Designing a minibinder for a Nocardioides HIT domain-containing protein

A surface that mixes greasy side chains with acidic ones poses two chemical problems at once. A binder must shield the nonpolar groups from water while leaving nearby carboxylates and backbone groups either solvated or paired with polar partners. The target here, a HIT domain-containing protein from Nocardioides, presents such a surface, mostly on loops. Every structure and every effect on binding described here is predicted by computation rather than measured.

Target sequence: MSATSDDCIFCTIVAGEIPADVIGRSEHAIAFKDLNPQAPFHALVVPLDHHENVAASAAADPAVIGHLVALADTVARESGNPDYRLVANTGAAVGQSVFHTHFHVLGGSSRMSESLI

Starting binder sequence: HRFFASAKSREEYAREMAEDFELFRRGSGLSSEDRREFRRRRRELAAVISRGDAPGFDRAAREYLEIAARLYAKLQ

Computed backbone of the complex, before any changes:
Amino acid sequence: MSATSDDCIFCTIVAGEIPADVIGRSEHAIAFKDLNPQAPFHALVVPLDHHENVAASAAADPAVIGHLVALADTVARESGNPDYRLVANTGAAVGQSVFHTHFHVLGGSSRMSESLI
Amino acid sequence: HRFFASAKSREEYAREMAEDFELFRRGSGLSSEDRREFRRRRRELAAVISRGDAPGFDRAAREYLEIAARLYAKLQ
């Protein structure tokens, strides 16, 4: 059963009702460029079904996490970025601003901040 | 003119449309009719952008900007 929210911008992008620079799709997810990139390559990988964070998506269907990671790897490599960081923020206190599950895919830099590791 | 079709122009509309979506979602004092009209114009502009319809873009963009301006005025 698909879950969507009319108040969610990522649900609206998934539906094609706000334009995005889509760089990949699978049966379970869509990938598009971040409008405010924090690295030379910065994409978002988003499941089609709405859940507020990665843990909630995994609780509903653990397989979707594998689908997200697979699409992230595909779009990163196709964009010439075999080295990338995959980040999911859970909660506003650590910078989650859209409460629809998404992975940031960050690449295209020879050095990334060590504060995340 | 914001109506010129280009990769940068499309990116600017995508950014504006995303920002407007979040602002109007949070905004109090917007009627259900206002929100339906905004959603309709937003959907129309997104469709025109997606299919690359240059003749339809100018009209869809103008109509979108008109509803966005009206809603901004109501939030002030």

The binder has 76 residues and meets the target with two helices. On its first helix, A14 and M17 touch target P19, R15 hydrogen-bonds to the backbone of target L35, F21 lies against target D7, C8, I9, T12 and I18, and R25 rests on target D7. On its second, R42 and R43 form salt bridges with target E17, while A46 and I49 meet target P19. Each design is made from the best design so far and compared with it, and substitutions always refer to the binder.

Problem 1. What does A5L/S6T do in the loop near the binder's N-terminus?

Solution. Predicted affinity is higher, and both substitutions are carried forward. Neither position has a steady target contact before or after. A salt bridge appears elsewhere, between binder R39 and target D6, but the contacts do not show how the larger loop residues would cause this.

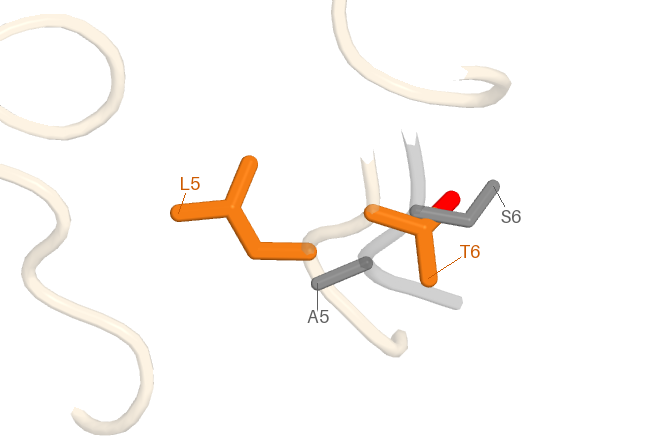
A5L/S6T, with no target residue near enough to draw; in close-ups, old side chains are gray, new ones orange and target residues blue. Dashes in these pictures mark polar contacts in a single prediction; the text counts only contacts that most of the models share.

Problem 2. How does E33A/R42M, in the second helix, fare?

Solution. This design is expected to be a far weaker binder, and it cannot be placed reliably on the target. Binder E33 has no steady contact, whereas R42 pairs with the charge of target E17, hydrogen-bonds to its backbone and lies against I18. Methionine can supply neither polar interaction, which makes R42M the likelier cause.

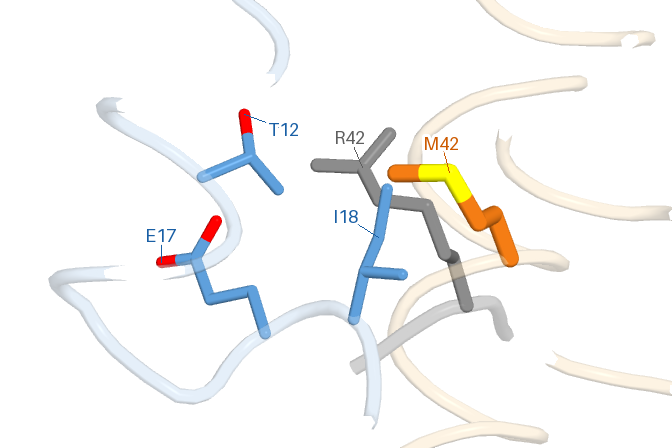
R42M beside target T12, E17 and I18.

Problem 3. What follows from G27N/S50N, which puts asparagines in a loop and in the second helix?

Solution. The pair is predicted to be tolerated, with about the same affinity, and is not kept. Binder position 27 stays free of steady contacts. N50 makes a hydrogen bond to the backbone of target G16 that the shorter serine lacks, but binder R15 loses one to target N36. The gain and loss may cancel.

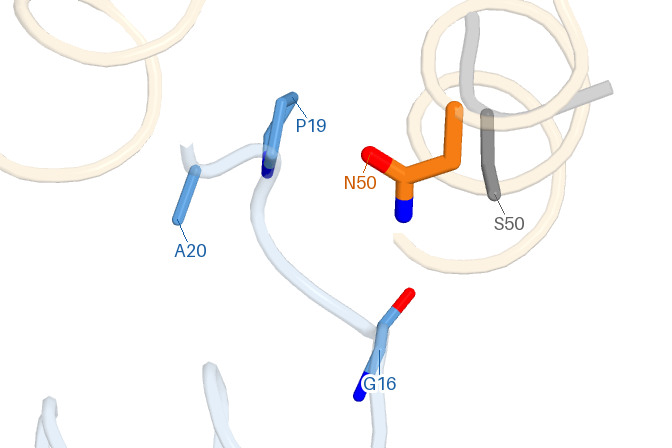
S50N with target G16, P19 and A20.

Problem 4. What happens with two leucines in the first helix, A18L/F21L?

Solution. Predicted affinity is much lower, and no dependable complex emerges. Binder A18 only grazes target I9 and I18, while F21 spreads across the patch formed by D7, C8, I9, T12 and I18. Leucine may be too small to replace that ring, too large to replace alanine, or both.

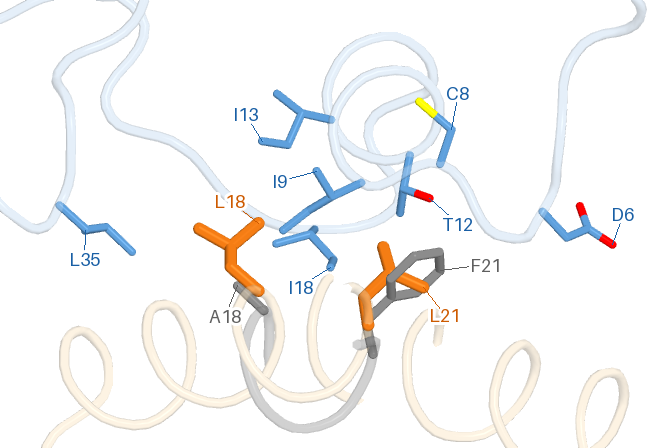
A18L/F21L among target D6, C8, I9, T12, I13, I18 and L35.

Problem 5. How does F21L/R42Q, with one substitution on each interface helix, compare?

Solution. It is a far poorer predicted binder, with no clear docking position. Leucine gives up the broad aromatic surface of binder F21, and neutral glutamine cannot form a salt bridge with target E17. Either loss could account for the result.

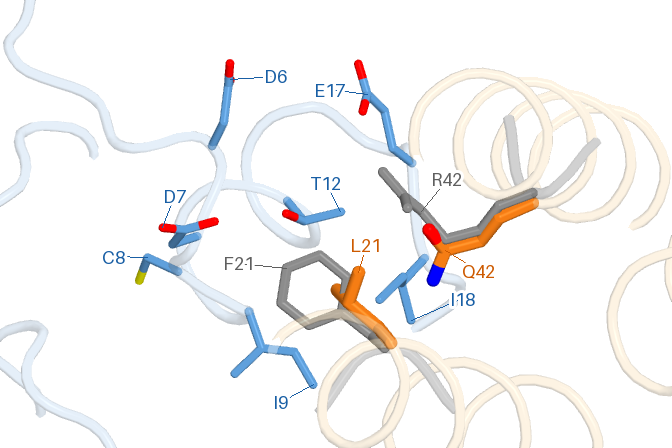
F21L/R42Q laid onto the earlier design's pose, near target I9, T12, E17 and I18.

Problem 6. What does A18E/E22Q do by moving a negative charge along the first helix?

Solution. It is predicted to be severely damaging, and the binding geometry becomes uncertain. Both original residues sit at the edge of target I9, with A18 also near I18. A carboxylate at binder position 18 would plausibly lose water beside these isoleucines without gaining a partner, although E22Q may contribute.

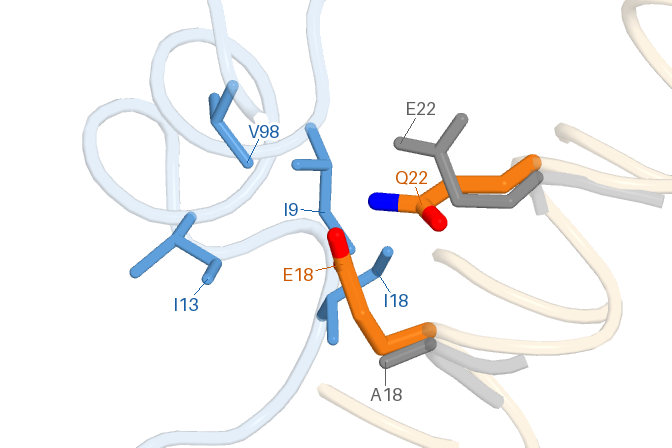
A18E/E22Q superimposed on the earlier design's pose, with target I9, I13, I18 and V98.

Problem 7. What is the effect of R43A/A46M in the second helix?

Solution. A much weaker binder is expected, with no reliable placement. R43A removes a salt bridge to target E17. Binder A46 already sits against target E17, I18 and P19, so methionine may push that loop away. The two effects cannot be separated here.

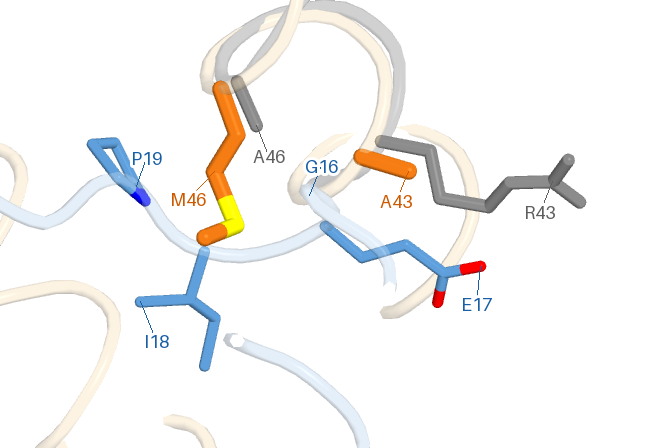
R43A/A46M laid onto the earlier design's pose, beside target G16, E17, I18 and P19.

Problem 8. How does the first helix respond to E11H/E22V?

Solution. Predicted affinity is far lower. Binder H11 settles against target L35, which glutamate only brushes, but V22 loses the slight contact with target I9. Two salt bridges also vanish, from binder R39 to target D6 and from binder R43 to target E17. These losses may outweigh the local gain.

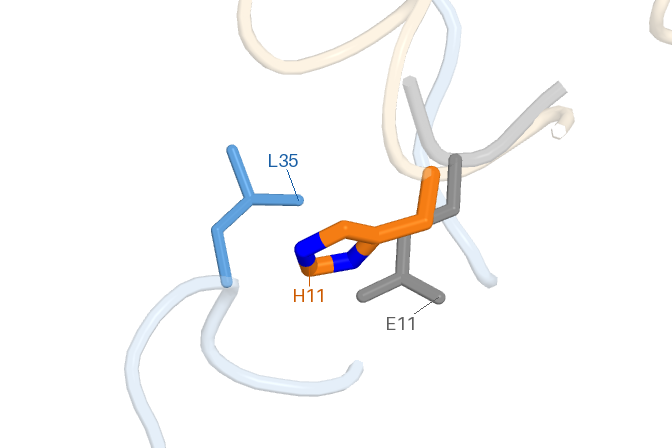
E11H next to target L35.

Problem 9. What comes of R25T/R26K at the end of the first helix?

Solution. The design is a much poorer predicted binder and has no trustworthy bound arrangement. In the best design so far, R25 rests on target D7 and hydrogen-bonds to its backbone, while R26 has no steady contact. Threonine probably cannot reach that backbone, though this pair does not establish that arginine is required.

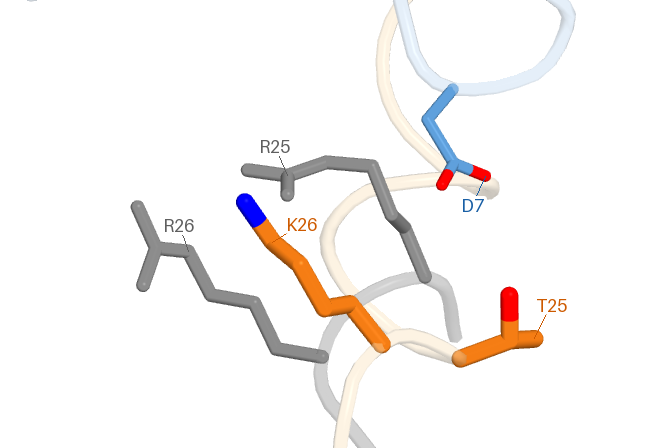
R25T/R26K overlaid on the earlier design's pose, with target D7.

Problem 10. How does E22M/S50N, spanning both interface helices, fare?

Solution. It is expected to be a stronger binder, and the best design so far now carries A5L/S6T/E22M/S50N. Binder M22 packs against target I9, which glutamate scarcely reaches, and N50 again bonds to the backbone of target G16. The salt bridge from binder R39 to target D6 is lost. Since S50N brings no net gain alongside G27N, the match between flexible, nonpolar methionine and isoleucine is an attractive explanation, but neither substitution is tested alone.

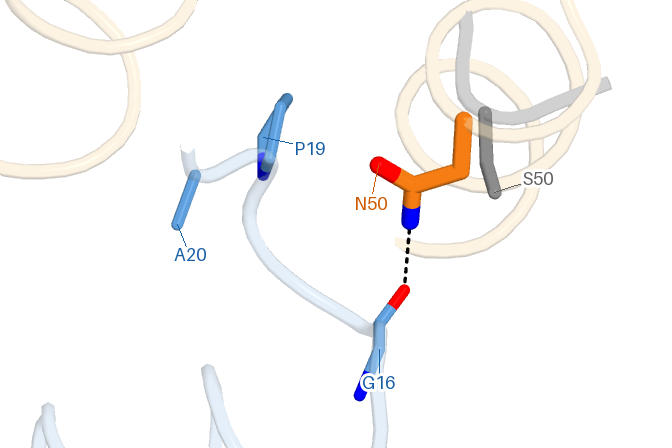
S50N, from E22M/S50N, near target G16, P19 and A20.

Problem 11. What happens when R25K/R43Y replaces two interface arginines?

Solution. The pair is predicted to be highly damaging. Binder K25 still touches target D7 and Y43 still touches target E17, but tyrosine cannot keep the salt bridge. Binder N50 also loses its bond to target G16. Preserving contact seems insufficient when the polar pairing goes.

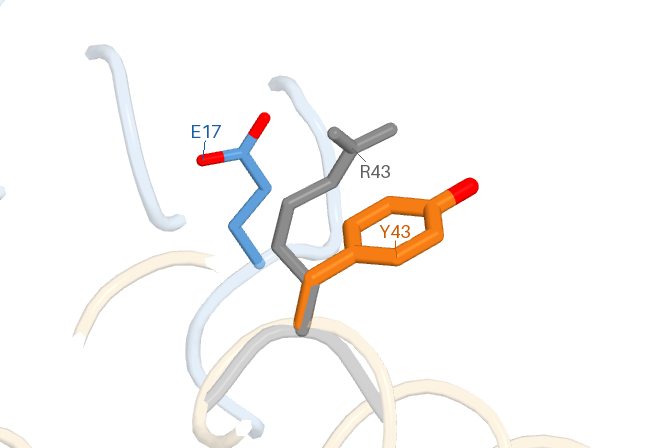
R43Y beside target E17.

Problem 12. What does F21Y/R42K do, keeping one position aromatic and the other positive?

Solution. Predicted affinity is much lower, with no convincing complex. Tyrosine adds a hydroxyl where binder F21 fits a largely nonpolar patch. Lysine lacks the branched guanidinium group that may let binder R42 engage both the side chain and backbone of target E17. Either change could disturb the fit despite the chemical resemblance.

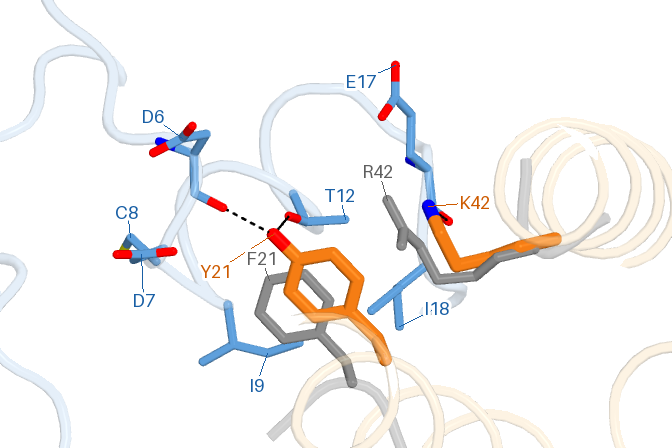
F21Y/R42K with target D7, C8, I9, T12, E17 and I18.

Problem 13. What is the result of R25V/G27N, where the first helix runs into a loop?

Solution. Predicted affinity is essentially unchanged, and the best design so far stays. Binder V25 keeps the contact with target D7, and N27 makes no steady contact. Position 25 thus appears not to need a positive charge here. The contrast with similarly sized threonine in Problem 9 may reflect polarity, the partner substitution or the different parent design.

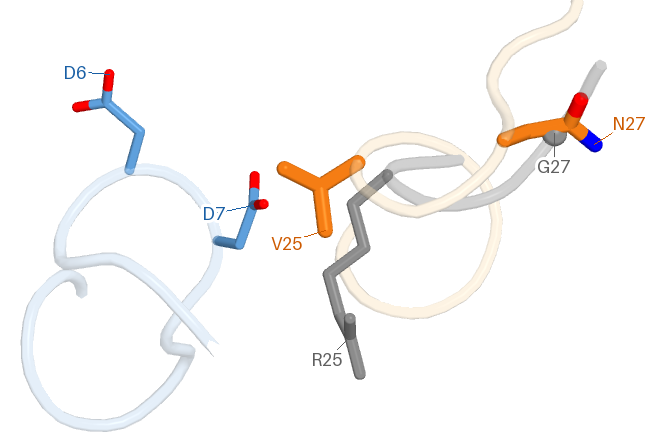
R25V/G27N near target D6 and D7.

Problem 14. How does R10A/A54K, in the first and third helices, compare?

Solution. It is expected to be a far weaker binder. Neither position steadily touches the target before or after, yet binder R25 loses contact with target D7. An indirect effect on the helices is possible, but the contacts do not explain so large a drop.

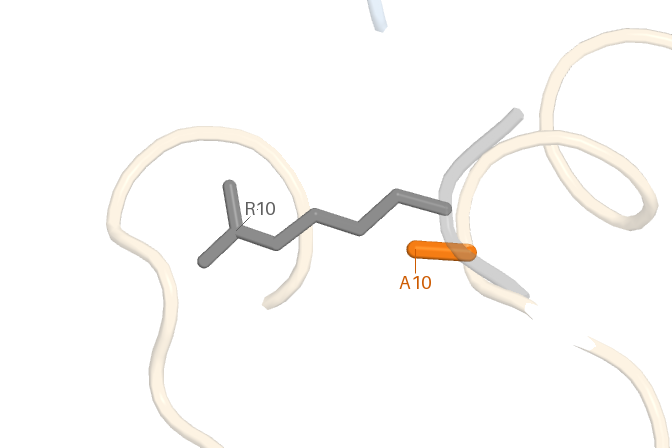
R10A, with no target residue close enough to be shown.

Problem 15. What follows from placing rings on both interface helices with A18F/R42H?

Solution. This is a far poorer predicted binder, whose position on the target is unresolved. Phenylalanine may crowd target I9 and I18, while short, mostly neutral histidine is unlikely to reproduce arginine's hold on target E17. Every design that enlarges binder A18 or replaces R42 fares badly, though always with a second substitution present.

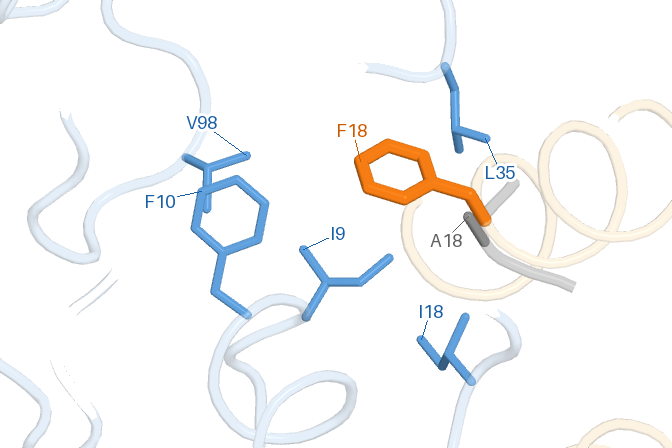
A18F among target I9, F10, I18, L35 and V98.

Problem 16. What does R15K/M22I do in the first helix?

Solution. Predicted affinity is lower. Binder K15 retains the contact with target L35 and the hydrogen bond to N36, but loses arginine's bond to the L35 backbone. Binder I22 has no steady contact with target I9, and R25 leaves target D7. Like valine, isoleucine branches near the backbone and may lack methionine's reach.

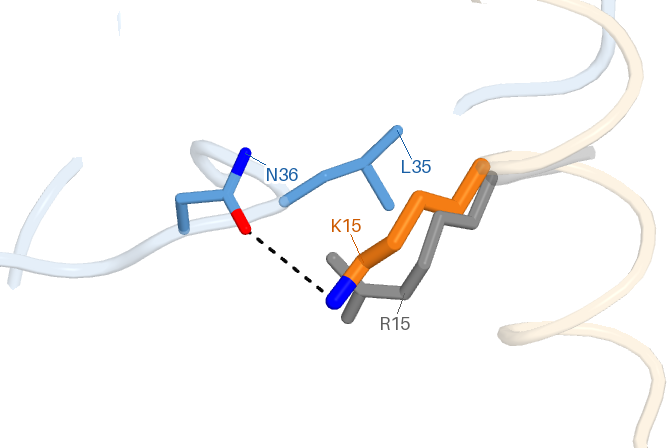
R15K beside target L35 and N36.

Problem 17. How does a tyrosine on each interface helix, F21Y/R43Y, fare?

Solution. The combination is predicted to be very damaging, leaving no credible bound structure. It adds a hydroxyl to the ring that covers target I9 and I18 and removes a charge paired with target E17. Each substitution also appears in another design with much lower predicted affinity, so both are suspect.

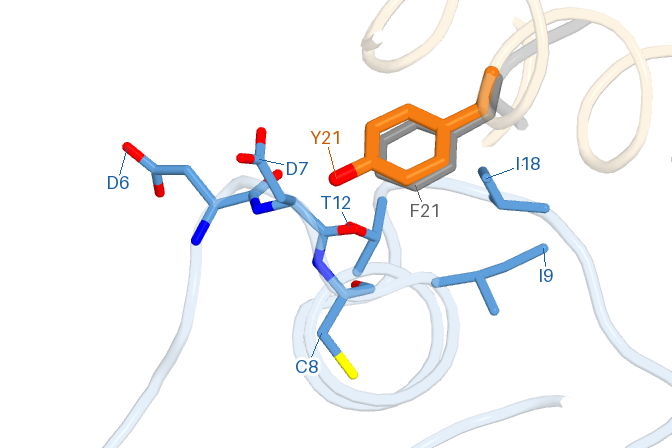
F21Y laid onto the earlier design's pose, with target D7, C8, I9, T12 and I18.

The best design overall is that of Problem 10, carrying A5L/S6T/E22M/S50N. It is a far better predicted binder than the starting design, and its interface is modelled with confidence.

Final binder sequence: HRFFLTAKSREEYAREMAEDFMLFRRGSGLSSEDRREFRRRRRELAAVINRGDAPGFDRAAREYLEIAARLYAKLQ

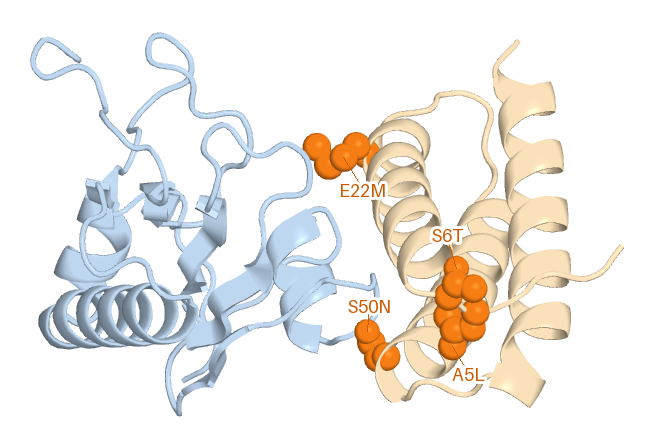
The whole final complex, with the target pale blue, the binder pale orange and side chains that differ from the start as orange spheres.

The predictions favor a closely fitted nonpolar center. On the binder, this means phenylalanine at 21 over target I9, T12 and I18, a long, flexible methionine at 22 reaching I9, and small alanines at 18 and 46. Binder A14, M17 and I49 cover target P19, although no substitution tests them.

Around that center, they favor binder arginines at 42 and 43 to pair with target E17, joined by R39 in the final complex. Arginine at 15 and asparagine at 50 supply hydrogen bonds to the target backbone at L35 and G16. Binder position 25 can meet target D7 with arginine or valine, and L5 and T6 are favored as a pair without steady contacts of their own.

Although substitutions are only ever tried in pairs, the predictions argue against leucine or tyrosine at binder position 21, bulk at 18 or 46, valine or isoleucine at 22, and replacing the arginines at 42 and 43.